The target was a DUF4168 domain-containing protein from a Flavobacteriales bacterium.

Target sequence: MRKSILTLSFVFVALALTAQDSQVAVRDTPQMTAKAAERTAVVHKTVTLTDAQTAEVNEAYLQVERYHQAIEQRFEGQPAEVKEADMPAQYANMDDHVEKRLATILTPDQLAKWQEANK

Starting binder sequence: SDEELIEALENAKERAKELLENGEVTPEEALEILEKAIERAREKSSSEEVRQARNKLWFELLAFILDWAKAQ

Every structure and binding outcome described here was computed, and none was measured.

## Round 1: F59N

The substitution F59N, in the binder's third helix, was predicted to be strongly deleterious. Phe59 had rested against the target's Tyr67, Asn93, Met94 and His97, whereas the asparagine variant could not be placed reliably on the target. A small polar amide was probably a poor replacement for a ring among these largely bulky neighbours. The starting design remained the running best.

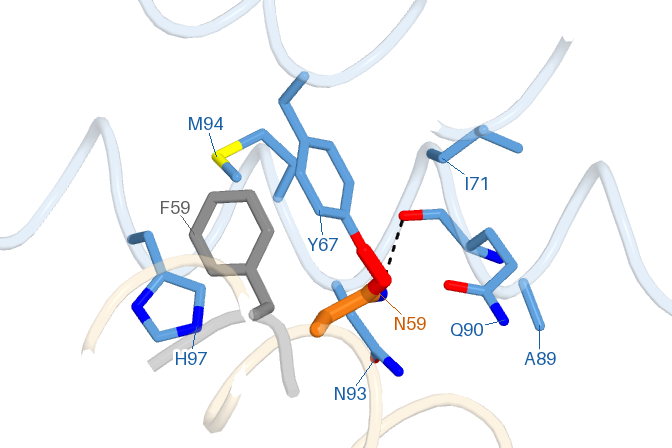
F59N near target Tyr67, Asn93, Met94 and His97, with the old side chain in gray, the new one in orange and the target's residues in blue. The close-ups each come from a single predicted structure, whose polar contacts are dashed; some don't hold up in repeat predictions, and the text doesn't count them.

## Round 2: E35Q and L62A

Together, E35Q and L62A were predicted to be highly deleterious and were dropped. In the binder's second helix, Glu35 had formed a salt bridge with target Arg74; in the third, Leu62 had lain against target Phe12 and Ala70. The variant had no dependable binding mode. With a charge and some hydrophobic bulk removed at once, neither loss could be singled out.

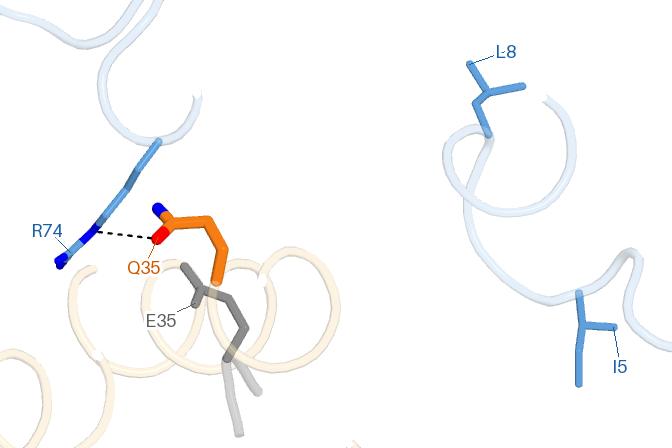
E35Q with target Ile5, Leu8 and Arg74.

## Round 3: N55R

A strongly deleterious effect was predicted for N55R, which was discarded. Asn55, in the binder's third helix, had hydrogen-bonded to target Asp86 and Gln90, packed against Asp86 and Ala89, and made backbone hydrogen bonds involving Gln90 and Asn93. Arginine left the pose uncertain. Although its charge complemented Asp86, it may have been too long for a site fitted to a short amide.

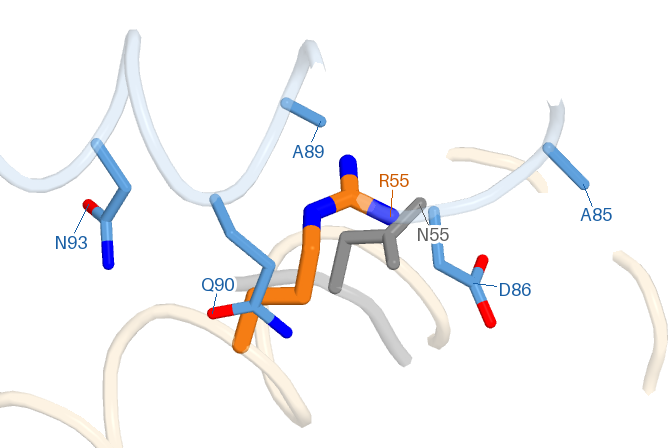
N55R among target Asp86, Ala89, Gln90 and Asn93.

## Round 4: K36Q

K36Q was predicted to be neutral, so the running best was unchanged. Neither lysine nor glutamine at this position in the binder's second helix kept a lasting contact with the target, which likely explained why the charge was dispensable.

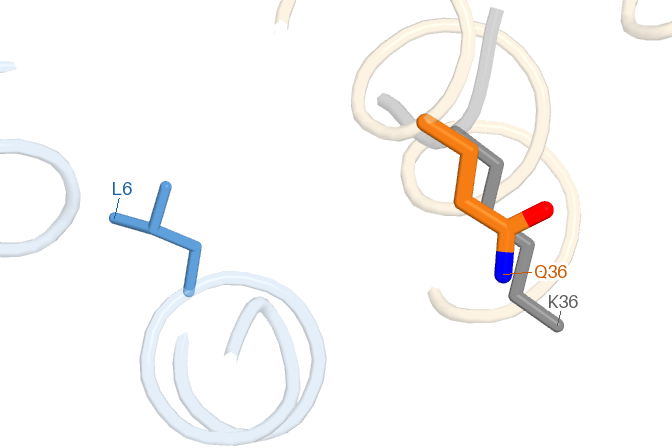
K36Q with target Leu6.

## Round 5: D67L

The substitution D67L was predicted to be severely deleterious and was set aside. Asp67, late in the binder's third helix, had hydrogen-bonded to target Gln63. Leucine, which has no polar side-chain atoms, found no stable partner. The binder shifted, and its Glu28 gained packing against target Phe12. The lost hydrogen bond may have helped hold that pose in register.

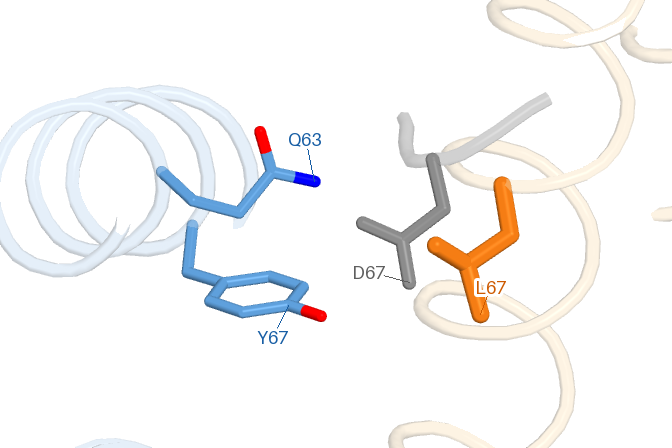
D67L near target Gln63 and Tyr67.

## Round 6: L31V and E43M

The prediction for L31V with E43M, both in the binder's second helix, was neutral, and neither was kept. Leu31 had packed against target Phe12, while the shorter valine only grazed Leu15. Glu43 had brushed target Met1, and methionine made no persistent contact. The pose moved, bringing binder Lys70 against target Glu59. These contacts with the target's N-terminal stretch appeared replaceable, although opposing effects could have cancelled.

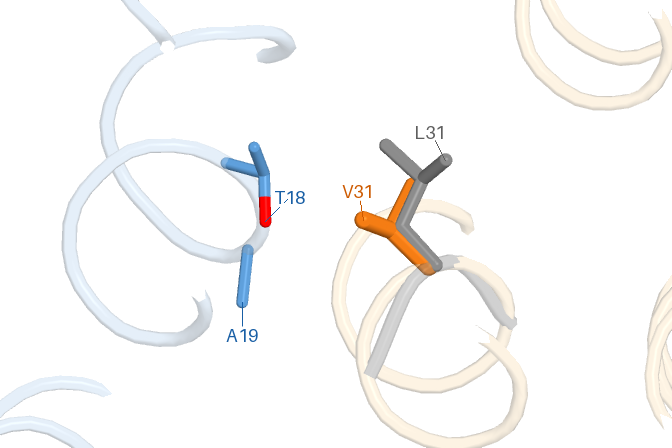
L31V near target Thr18 and Ala19, with the old binder laid onto the new pose.

## Round 7: E28D and F59W

E28D combined with F59W was predicted to be beneficial, and this design became the running best. Glu28, in the binder's second helix, had packed against target Phe10; aspartate lightly touched Val24 and Ala25 instead. Trp59 retained the phenylalanine's target partners, Tyr67, Asn93, Met94 and His97. As the pose shifted, binder Arg42 gained packing against target Val82, and binder Asn55 lost its hydrogen bond to Asp86 and its backbone bond with Asn93. The larger indole may have filled its site better, but the gain could not be assigned to either substitution alone.

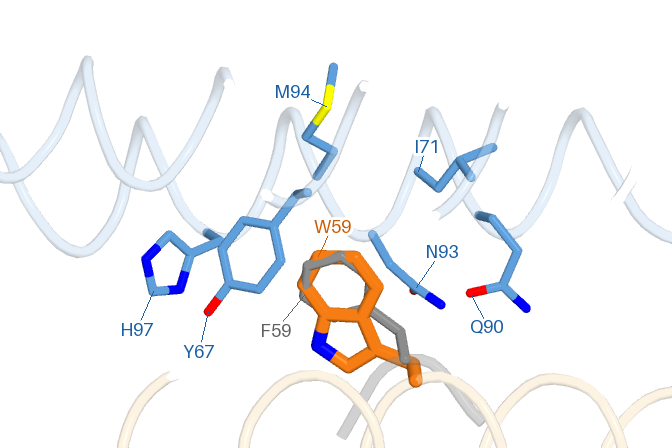
F59W among target Tyr67, Asn93, Met94 and His97.

## Round 8: N55D

N55D was predicted to be strongly deleterious and was not adopted. Binder Asn55 had sat against target Asp86 and Ala89, with a backbone hydrogen bond involving Gln90. With aspartate, no convincing complex emerged. The two side chains are nearly the same size, so a negative charge beside Asp86 was a plausible cause. Together with N55R, this suggested a site suited to something both short and uncharged.

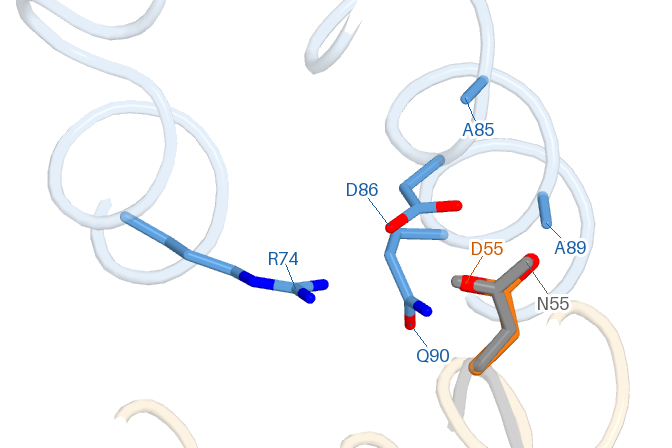
N55D near target Asp86, Ala89 and Gln90, with the variant laid onto the earlier design's pose.

## Round 9: K44E

The charge reversal K44E, in the binder's second helix, was predicted to be deleterious and was rejected. Neither side chain engaged the target consistently, so direct contacts did not explain the result.

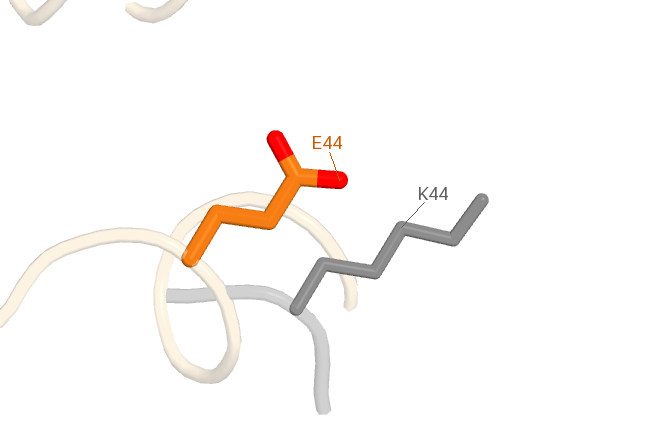
K44E, with no target residue close enough to be drawn.

## Round 10: P27E and L62F

Pairing P27E with L62F was predicted to be highly deleterious, leaving the running best in place. Pro27, early in the binder's second helix, had no regular target partner, while Leu62 had packed against target Tyr67 and Ala70. The variant's placement was unreliable. A rigid ring may have crowded the leucine's site, but replacing the proline could also have mattered.

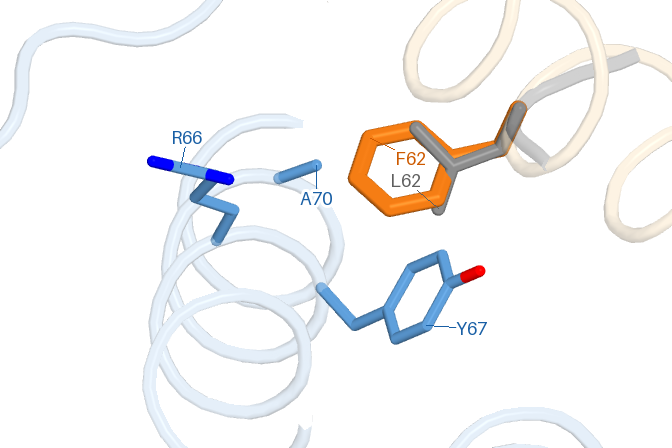
L62F near target Arg66, Tyr67 and Ala70, with the variant laid onto the earlier design's pose.

## Round 11: E35N

For E35N the prediction was beneficial, and the substitution joined the running best. Binder Glu35 had formed a salt bridge with target Arg74, which the shorter, neutral asparagine scarcely reached. Binder Arg42 lost its salt bridge with target Asp86, but also its unfavorable closeness to Arg74. Relief of that repulsion may have helped, though the contacts did not fully account for the gain. The Glu35 salt bridge was evidently not required in this design.

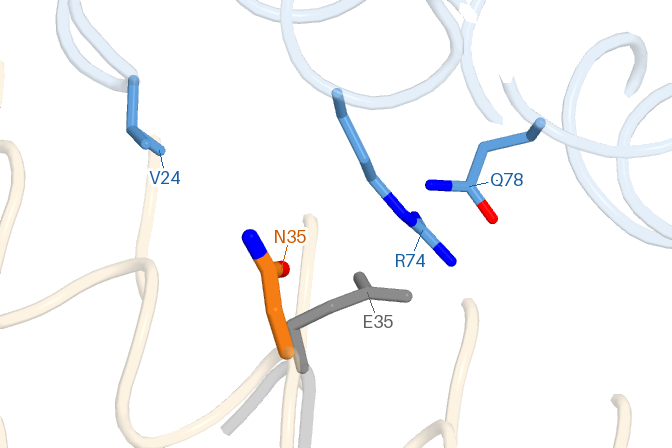
E35N near target Val24, Arg74 and Gln78.

## Round 12: L66Y

L66Y, in the binder's third helix, was predicted to be deleterious, and leucine was retained. Both side chains packed against target Gln63, Arg66 and Tyr67. The larger, stiffer tyrosine gained no new partner and may have fitted less comfortably, although the unchanged contacts left the cause open.

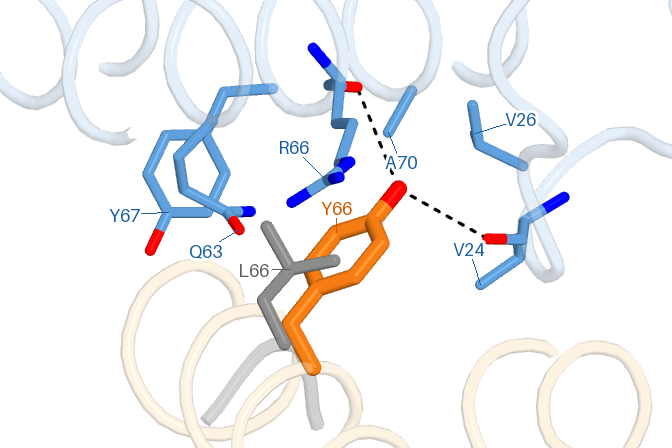
L66Y against target Gln63, Arg66 and Tyr67.

## Round 13: R51Y

A neutral effect was predicted for R51Y, and it was not carried forward. Arg51, early in the binder's third helix, had hydrogen-bonded to the backbone of target Ala85. Tyrosine only skimmed Ala85, Asp86 and Ala89, and binder Arg42 lost its packing against target Val82. The hydrogen bond therefore seemed expendable.

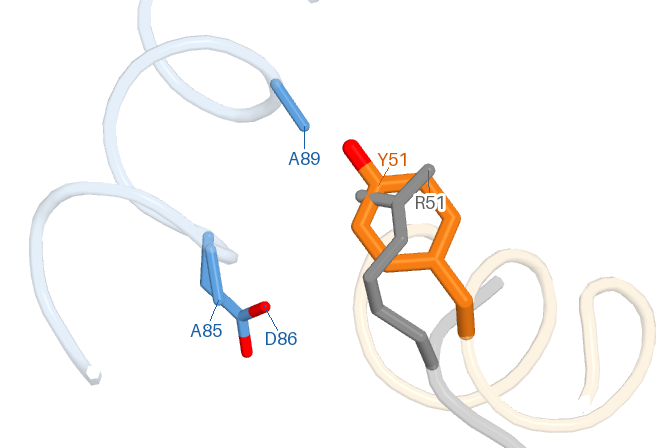
R51Y near target Ala85, Asp86 and Ala89.

## Round 14: K70G

K70G was predicted to be neutral, and the running best kept its lysine. Near the end of the binder's third helix, Lys70 had formed a salt bridge with target Glu59. Glycine made no sustained contact, while binder Pro27 gained packing against target Ala25. Ion pairs at an interface's edge compete with water and often contribute little, which may have applied here.

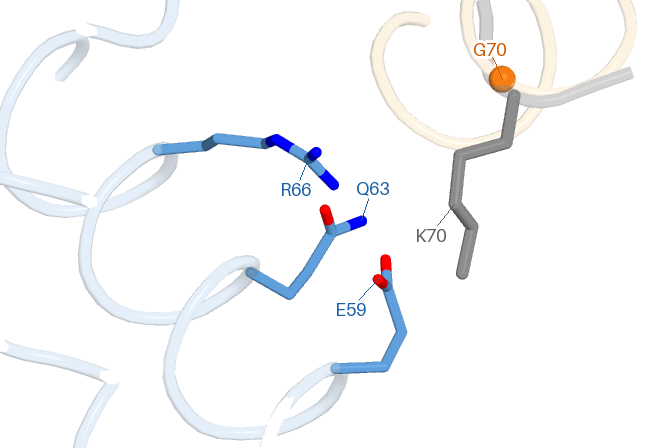
K70G near target Glu59, Gln63 and Arg66.

## Round 15: A63V

The substitution A63V was predicted to be beneficial and entered the running best. Ala63, one turn along the binder's third helix from Trp59, had made only glancing contact with target Tyr67. Valine packed against both Tyr67 and His97, and binder Arg42 regained its salt bridge with target Asp86. The added methyl groups probably filled spare room beside the target's rings, extending the patch occupied by Trp59.

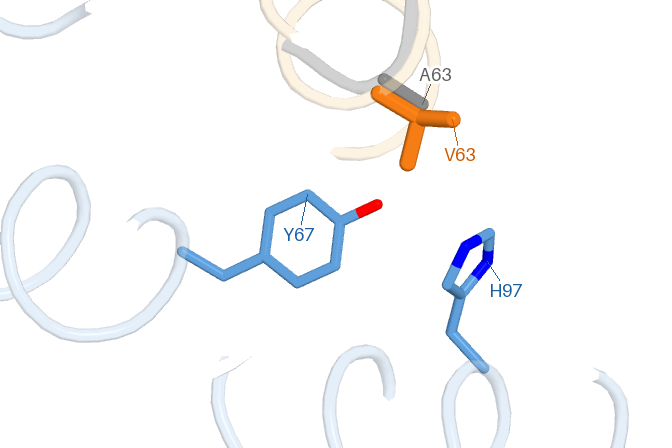
A63V against target Tyr67 and His97.

## Round 16: R54V and L62R

R54V and L62R, both in the binder's third helix, were jointly predicted to be severely deleterious and were discarded. Arg54 had formed a salt bridge with target Asp86, and Leu62 had packed against target Tyr67 and Ala70. No trustworthy pose remained. Losing the ion pair, putting a charge into a nonpolar contact, or both could have been responsible.

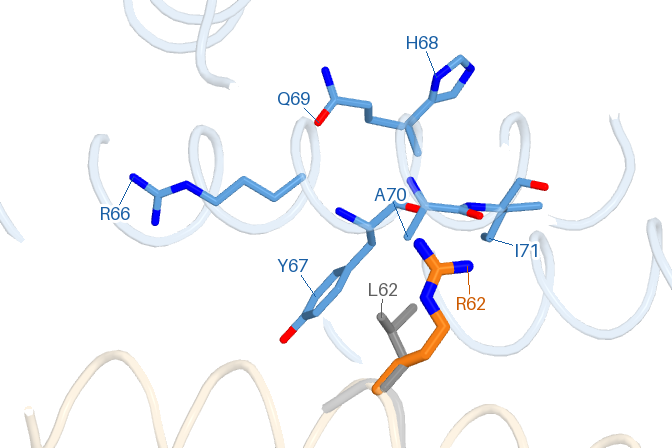
L62R near target Arg66, Tyr67 and Ala70, with the variant laid onto the earlier design's pose.

## Round 17: W59T

W59T was predicted to be strongly deleterious and was not kept. Binder Trp59 had spanned target Tyr67, Asn93, Met94 and His97. Threonine still packed against Asn93 and Met94 but no longer against Tyr67 or His97. It hydrogen-bonded to Gln90 and Asn93, and binder Asn55 recovered its bond to target Asp86. As with F59N, polar groups apparently could not make up for a missing aromatic surface.

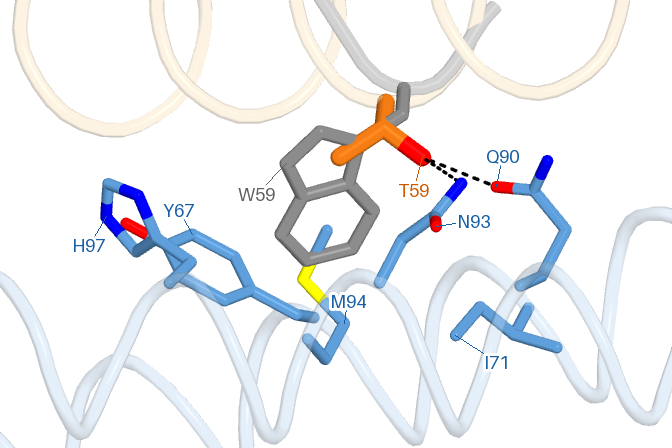
W59T among target Tyr67, Gln90, Asn93, Met94 and His97.

## The resulting design and its lessons

The best design overall came from round 15 and carried E28D, E35N, F59W and A63V. It was predicted to be a large improvement on the start, with a confidently modelled interface.

Final binder sequence: SDEELIEALENAKERAKELLENGEVTPDEALEILNKAIERAREKSSSEEVRQARNKLWWELLVFILDWAKAQ

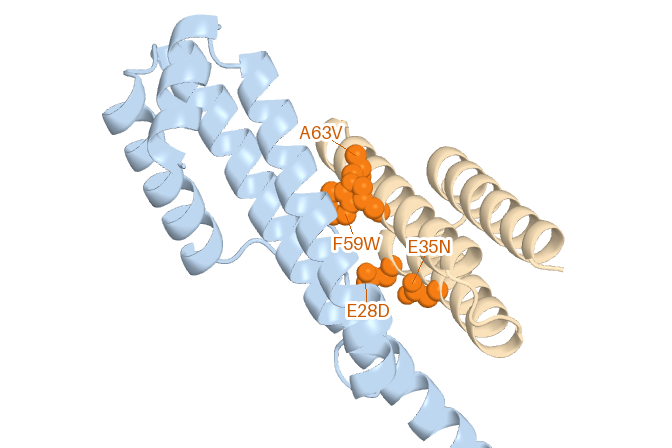
The whole final complex, with the target in pale blue, the binder in pale orange and the side chains that differ from the start as orange spheres.

The predictions favored a binder whose third helix laid hydrophobic side chains against the target's helices around Tyr67 and Met94. Binder position 59 called for a large aromatic residue reaching both Tyr67 and His97, and valine suited position 63 better than alanine. Leucine was preferred to tyrosine at 66. Leu62 also looked worth keeping, since smaller, aromatic and charged replacements all fared badly, though each came with a second substitution. Binder Trp58 lay against target Ile71, Arg74 and Gln90 but was never varied.

Among the binder's polar positions, the predictions favored a short, neutral amide at 55 beside target Asp86 and Gln90, and asparagine over glutamate at 35. Arg42 and Arg54 paired with target Asp86, although neither was tested alone. Binder Asp28 and Leu31 ended up against target Val24, with their individual value unresolved, and positions 36, 51 and 70 tolerated the changes tried.

The changes to avoid, according to the predictions, were small polar residues at binder position 59, arginine or aspartate at 55, leucine in place of Asp67 and, for reasons the contacts did not reveal, glutamate at 44.